The target was the PDZ domain of human Syntaxin-binding protein 4.

Target sequence: AFQMITIAKETGLGLKVLGGINRNEGPLVYIQEIIPGGDCYKDGRLKPGDQLVSVNKESMIGVSFEEAKSIITGAKLRLESAWEIAF

Starting nanobody, numbered sequentially along the chain: DVQLVESGGGLVQPGGSLRLSCAASGFTSSLSVMGWFRQAPGKEREFIGAIVILLDRAYYAISERGRFTISRDNSKNTLYLQMNSLRPEDTAVYYCAAEKDGDDNTKPIDAMDYWGQGTLVTVSS

The two are predicted to dock like this:
Amino acid sequence: AFQMITIAKETGLGLKVLGGINRNEGPLVYIQEIIPGGDCYKDGRLKPGDQLVSVNKESMIGVSFEEAKSIITGAKLRLESAWEIAF
Amino acid sequence: DVQLVESGGGLVQPGGSLRLSCAASGFTSSLSVMGWFRQAPGKEREFIGAIVILLDRAYYAISERGRFTISRDNSKNTLYLQMNSLRPEDTAVYYCAAEKDGDDNTKPIDAMDYWGQGTLVTVSS
Repeated sequence: AFQMITIAKETGLGLKVLGGINRNEGPLVYIQEIIPGGDCYKDGRLKPGDQLVSVNKESMIGVSFEEAKSIITGAKLRLESAWEIAF
Repeated sequence: DVQLVESGGGLVQPGGSLRLSCAASGFTSSLSVMGWFRQAPGKEREFIGAIVILLDRAYYAISERGRFTISRDNSKNTLYLQMNSLRPEDTAVYYCAAEKDGDDNTKPIDAMDYWGQGTLVTVSS
């Protein structure tokens, strides 16, 4: 099971990730750092070490590290008012 | 480094179509995003959409994305903006832009590392 949260989109997601199927820290994708001043930091519900399951309905399951970063990049390119994160 | 050159702008009648091109040259293998912006007279530059290169997927900010389509060619050095059903309010300078490695703490306009010179599109009868 996972939790789905919605975070107000103001400046940027503000997450550094690690893992992915091609990394020793994988195969899952995890939050490495929550960047101060970012939207996730302001929200406060996510923590370093949490698994990321999806961002804006893009799955983080079975992806490479590079794909995980690209999914986050894609999410910032949309002008929607919120981040939808499953963790 | 990377250079971006837009082409295809011009004068078009309302209801017409226009295809803009953006030729990228230089160290293009470093690019993660290529996209389109526009700036109408007296307005702020606004994001239209972009392709995330690794995913080969276009993302659109403008609610009119059904009229506009972003694509990239097989060589992956040219980005296109197909504009259909053009209206006078689409009159703007259209810019191509690209990002090397993304920083998710910035808006799309602030994240772009490279910008083209712009190409003017005028929609008028």

None of the structures or binding outcomes here came from experiment; all are computed predictions.

## Round 1: K107R

K107R, in the binder's CDR3, left predicted binding essentially unchanged and was not kept. Lys107 had only grazed target Glu10 and Thr11, and Arg107 merely brushed Thr11. A few contacts appeared elsewhere, but exchanging one positive side chain for another at this edge seemed to matter little.

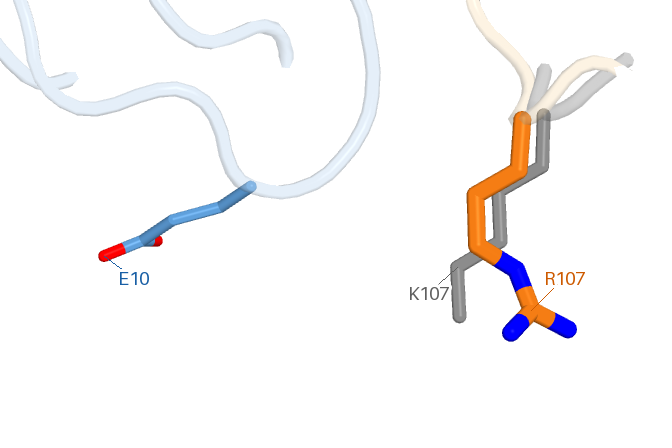
K107R near target Glu10, with the old side chain in gray, the new one in orange and the target in blue. Here and below, any dashes link polar atoms that lie close in one sampled model; the discussion ignores those that don't recur across predictions.

## Round 2: N105V

The calculation was indifferent to N105V in CDR3, so the parent sequence stood. Asn105 had hydrogen-bonded to the target's Gly14 backbone and rested against Ile35. Val105 instead nestled among target Gly12, Leu13, Ile72, Lys76 and Trp83. The binder shifted and lost the salt bridge from its Glu99 to target Lys76, so new packing may have offset lost polar contacts.

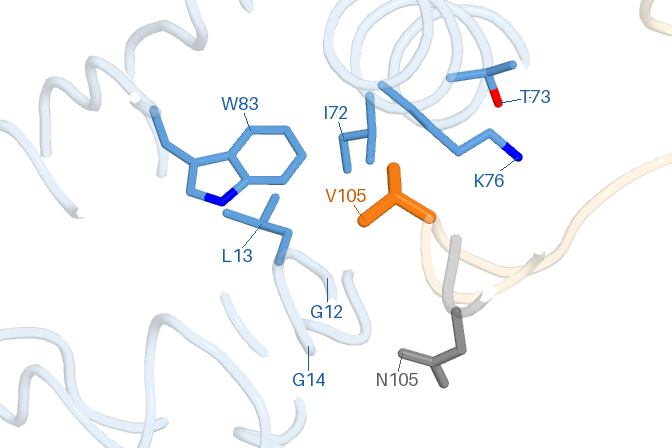
N105V near target Gly12, Leu13, Ile72, Lys76 and Trp83, with the old binder overlaid on the new pose.

## Round 3: G102I+T106S

With G102I+T106S in CDR3, predicted binding was improved, and the pair entered the parent sequence. Gly102 had made no lasting contact, whereas Ile102 lay against Lys69 and Thr73 of the target helix. Thr106 had skimmed target Thr11 and Lys76, and Ser106 formed a backbone hydrogen bond with Lys76. Either change could have contributed.

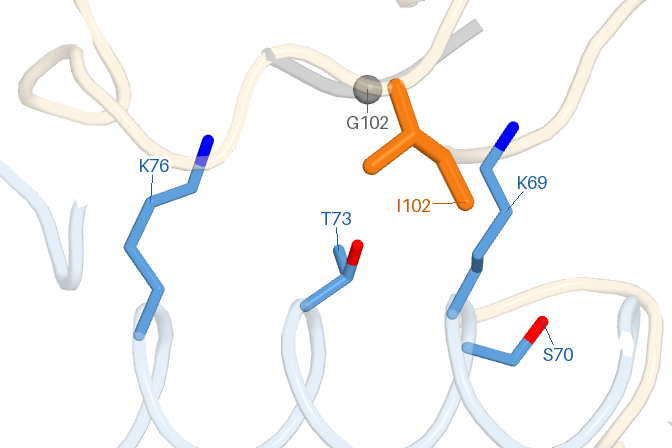
G102I beside target Lys69, Ser70, Thr73 and Lys76.

## Round 4: I102F+N105D

I102F+N105D made no appreciable difference to predicted binding and was set aside. Phe102 packed against target Lys69 and Ser70 and made a backbone hydrogen bond to Lys69. Asp105, like Asn105 in this parent sequence, hardly engaged the target. Hydrogen bonds from binder Asp104 and Ser106 disappeared, perhaps cancelling anything the ring offered.

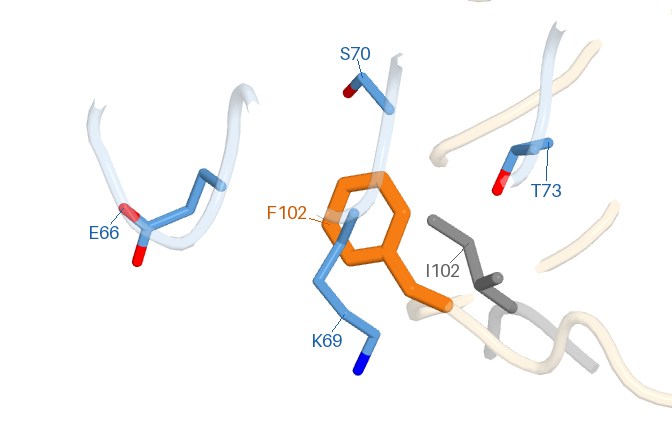
I102F beside target Glu66, Lys69, Ser70 and Thr73.

## Round 5: V52H+L55Y

V52H+L55Y, in CDR2, was strongly disfavored by the calculation and discarded. Val52 had touched target Ser70, and Leu55 had covered Ser70 and Ile71. The variant could not be placed reliably, leaving no new contacts to interpret. Rings may have been too bulky where aliphatic side chains had fitted against the helix.

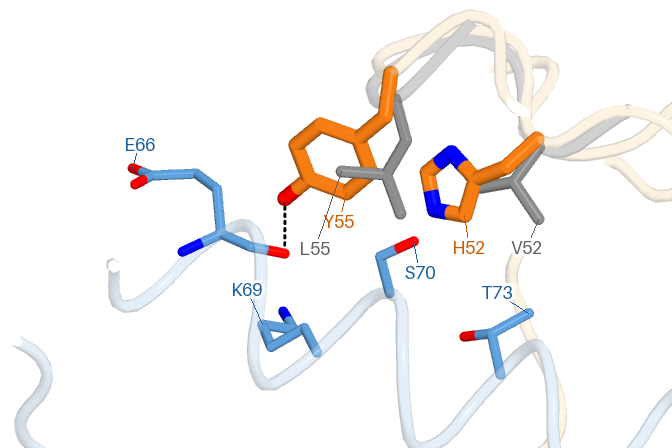
V52H+L55Y near target Glu66, Lys69, Ser70 and Thr73, with the old binder overlaid on the new pose.

## Round 6: L54Y

L54Y in CDR2 was predicted to weaken binding, and leucine stayed. Leu54 had spanned target Glu66, Glu67 and Ser70, but Tyr54 reached only the glutamates. Binder Leu55, Ile102 and Ser106 also lost their respective contacts with target Ile71, Lys69 and Lys76, suggesting that the larger side chain disturbed the fit along the helix.

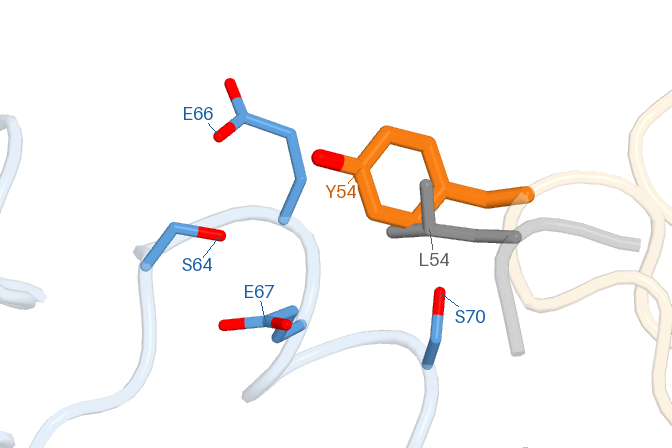
L54Y beside target Ser64, Glu66, Glu67 and Ser70.

## Round 7: Y59K+S106L

Predicted binding held about level after Y59K+S106L, which was not carried forward. In CDR2, Tyr59 had lain across target Gly74, Leu77 and Arg78; Lys59 kept Leu77 and formed a salt bridge with target Glu58. Leu106 traded serine's backbone bond to target Lys76 for packing against Gly12. The binder moved, gaining contacts at target Leu77 and Leu79 while losing several made by CDR3, apparently an even exchange.

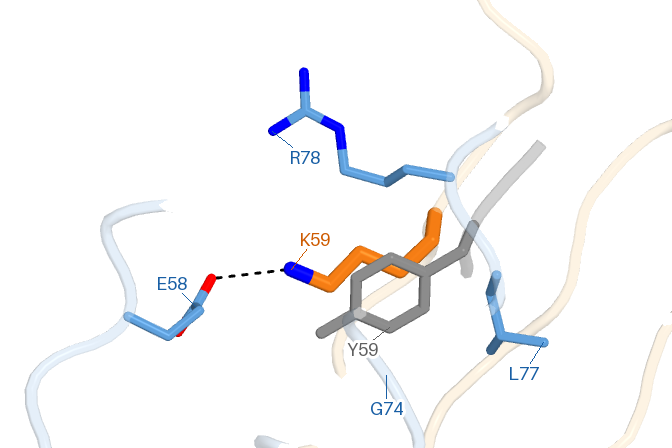
Y59K beside target Glu58, Gly74, Leu77 and Arg78.

## Round 8: D103E+D104Y

D103E+D104Y in CDR3 reduced predicted binding and was dropped. Glu103 preserved the backbone hydrogen bond to target Lys76. Asp104 had bonded to target Thr73 and the Leu13 backbone while touching Ile72. Tyr104 made backbone bonds with target Leu13 and Gly14 and packed widely, including against Leu15, Lys16, Ile35 and Ile72. Binder Leu55, Ile102 and Ser106 each lost a helix contact, however, which may have outweighed those gains. Neither substitution could be blamed individually.

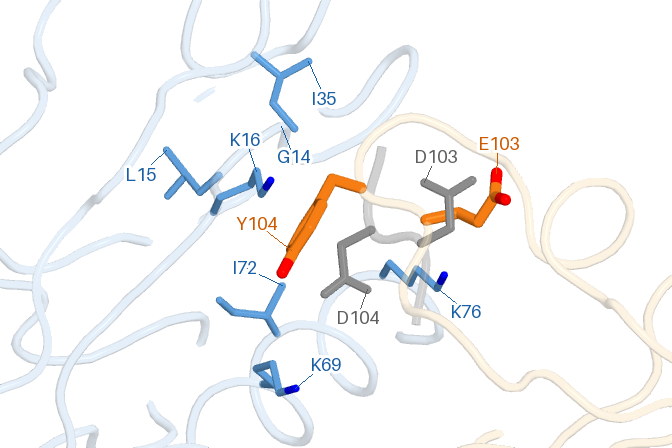
D103E+D104Y among target Gly14, Leu15, Lys16, Ile35, Ile72 and Lys76.

## Round 9: S32N+D104S

S32N+D104S was neutral in the calculation, leaving the parent sequence as it was. Position 32, in CDR1, had no stable target contact as either residue. Ser104 still touched target Ile72 but lacked aspartate's hydrogen bonds to Leu13 and Thr73. Other CDR3 contacts faded while binder Ser63 reached target Leu79. The contacts did not readily explain why so little changed overall.

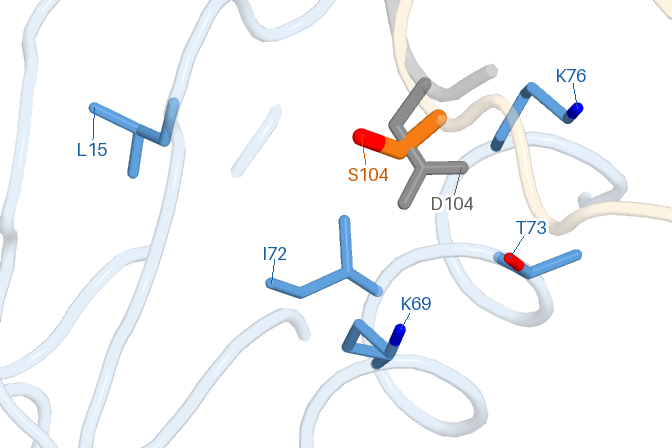
D104S near target Leu15, Lys69, Ile72, Thr73 and Lys76.

## Round 10: D104N+K107R

D104N+K107R was predicted to strengthen binding greatly, and both substitutions joined the parent sequence. Asn104 retained aspartate's contacts and added hydrogen bonds to the backbone of target Lys69 and Thr73. An amide can donate hydrogen bonds to backbone carbonyls, which a charged carboxylate cannot. Binder Asn105 also gained a bond to the target's Leu15 backbone.

Arg107 remained peripheral, close to target Thr11 and Lys76. Its neutral showing in round 1 pointed to D104N as the likelier cause, although that comparison involved an earlier parent sequence.

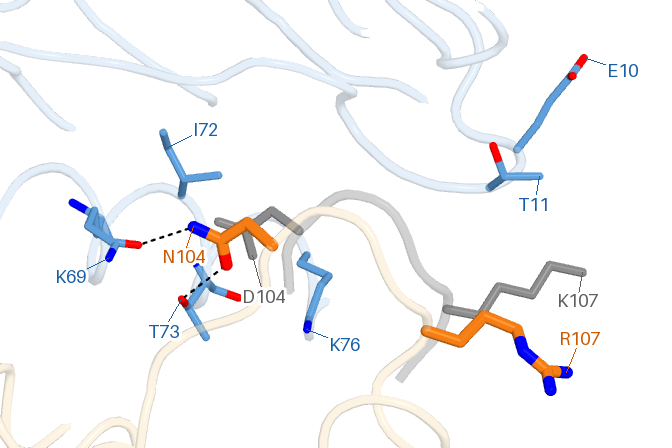
D104N+K107R with target Glu10, Thr11, Lys69, Ile72, Thr73 and Lys76.

## Round 11: A111S

A111S in CDR3 was slightly favored by the calculation and retained. Ala111 had scarcely reached target Lys76, whereas Ser111 hydrogen-bonded to it. The hydroxyl probably helped by giving the lysine a polar partner with little added bulk.

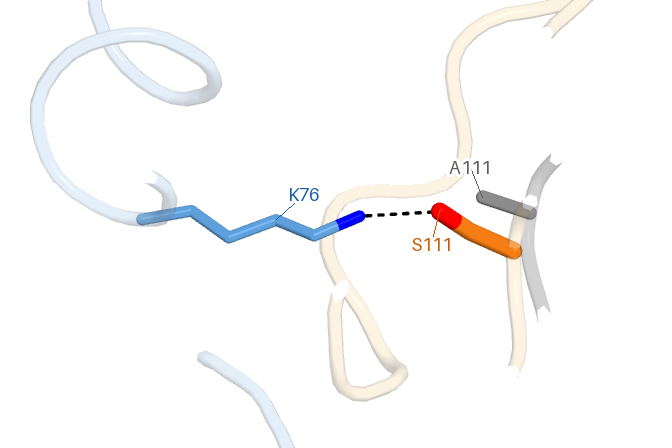
A111S beside target Lys76.

## Round 12: I102G+S111A

After I102G+S111A, which restored two starting residues, predicted binding was sharply reduced, and the pair was rejected. Ile102 had been packing against target Lys69 and Ser70, and Ser111 bonding to Lys76. No dependable model of the new complex emerged. Since A111S had brought only a slight gain, losing isoleucine was plausibly the larger cost.

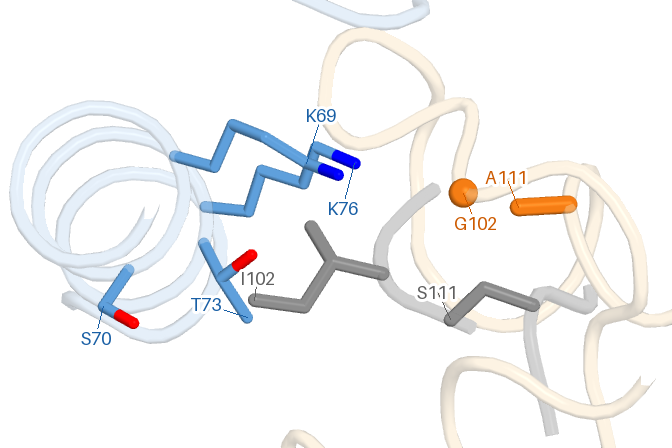
I102G+S111A with target Lys69, Ser70, Thr73 and Lys76.

## Round 13: I102A

I102A alone was predicted to weaken binding greatly, so isoleucine remained. Ala102 touched target Thr73 in place of Lys69 and Ser70, and binder Asn104 lost its hydrogen bonds to Lys69 and Thr73. New contacts with target Leu77 and Glu58 did not compensate. A large hydrophobic side chain at 102 may therefore both cover the helix and hold the neighboring loop in position.

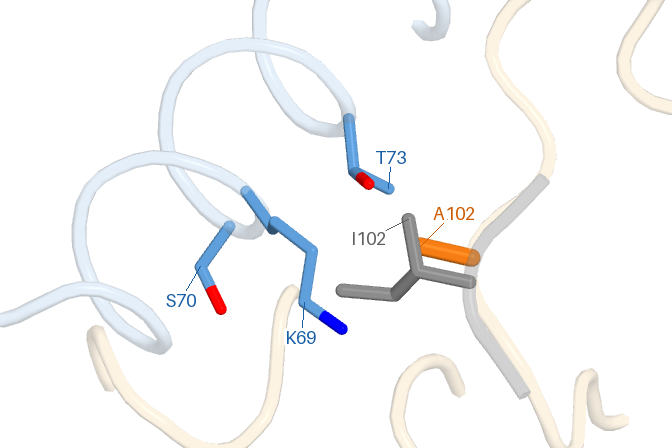
I102A beside target Lys69, Ser70 and Thr73.

## Round 14: N104Y

N104Y slightly improved predicted binding and was adopted. Asparagine's hydrogen bonds to the target helix gave way to bonds with the backbone of Leu15 and Val17 in the target strand. Tyr104 also packed against target Leu13, Leu15, Lys69 and Ile72, bridging strand and helix. The surrendered bonds, with contacts lost by binder Val52, Asn105 and Arg107, may have kept the gain small.

Tyrosine had been disfavored in round 8, but there it came with D103E in a different parent sequence. The outcome of a pair need not hold for each member.

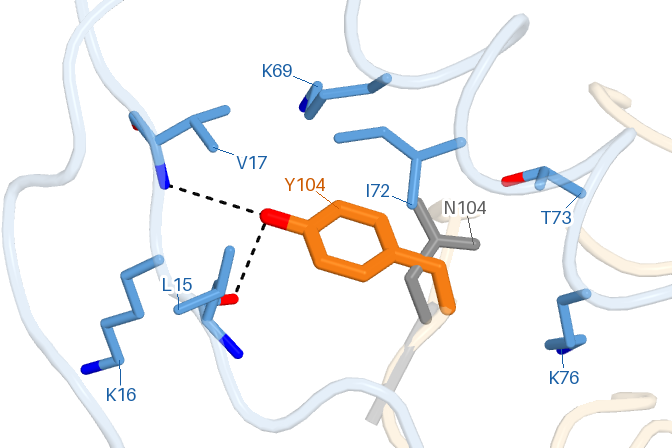
N104Y among target Leu15, Lys16, Val17, Lys69, Ile72 and Thr73.

## Round 15: A50M+R107Y

The calculation strongly disfavored A50M+R107Y, and neither substitution was kept. Ala50 in CDR2 had made only glancing contact with target Leu77, as had Arg107 with Thr11 and Lys76. The variant's placement was too uncertain to reveal a cause, although crowding by methionine or loss of the positive charge was possible.

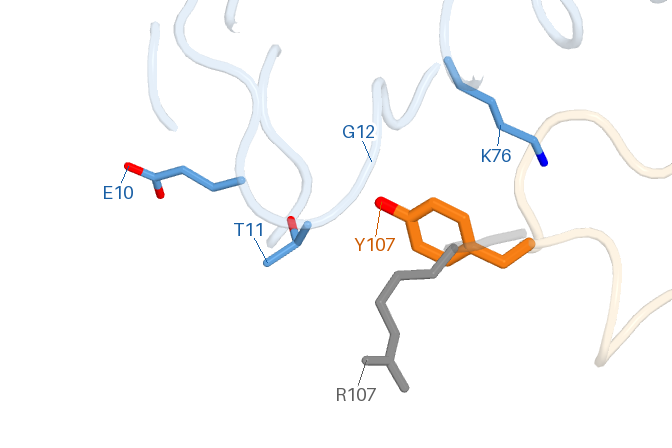
R107Y near target Glu10, Thr11, Gly12 and Lys76, with the old binder overlaid on the new pose.

## The resulting design

The best design came from round 14. It carried G102I+D104Y+T106S+K107R+A111S relative to the start, with a confidently modelled interface and greatly improved predicted binding.

Final sequence: DVQLVESGGGLVQPGGSLRLSCAASGFTSSLSVMGWFRQAPGKEREFIGAIVILLDRAYYAISERGRFTISRDNSKNTLYLQMNSLRPEDTAVYYCAAEKDIDYNSRPIDSMDYWGQGTLVTVSS

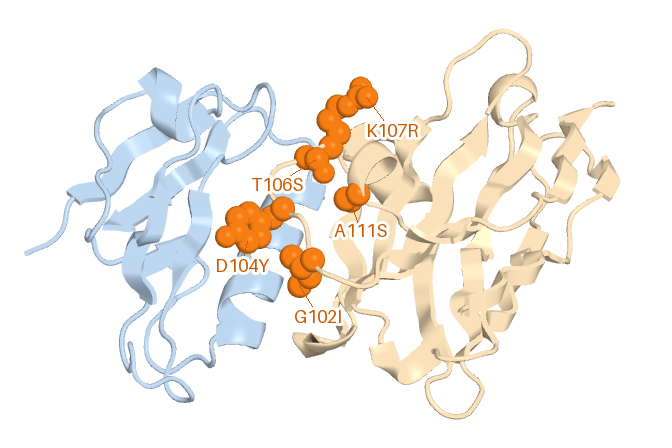
The final complex, with the target in pale blue, the binder in pale orange and side chains that differ from the start as orange spheres.

## What the predictions favored

The predictions favored a binder that covered the target helix from Glu66 to Leu77 while reaching the adjacent strand with CDR3. Binder position 102 called for hydrophobic bulk: isoleucine served, and phenylalanine was tolerated alongside N105D. Position 104 did best with a neutral side chain able to hydrogen-bond to target backbone, with tyrosine slightly ahead of asparagine. Binder Asn105 bonded to the backbone of target Gly14 and Leu15, though substitutions there had been tolerated. Target Lys76 was a hub, engaged through backbone bonds with binder Asp103 and Ser106, packing from Pro108 and a hydrogen bond from the small, polar Ser111.

In CDR2, aliphatic Val52, Leu54 and Leu55 suited the surface around target Ser70. Binder Phe47 and Tyr59 covered target Leu77, and binder Arg57 paired with target Glu58. The predictions argued against shrinking residue 102 or placing tyrosine at 54, and against the combinations V52H+L55Y, D103E+D104Y and A50M+R107Y. Extra contacts at one position did not reliably improve predicted binding when the rest of the binder lost contact with the helix.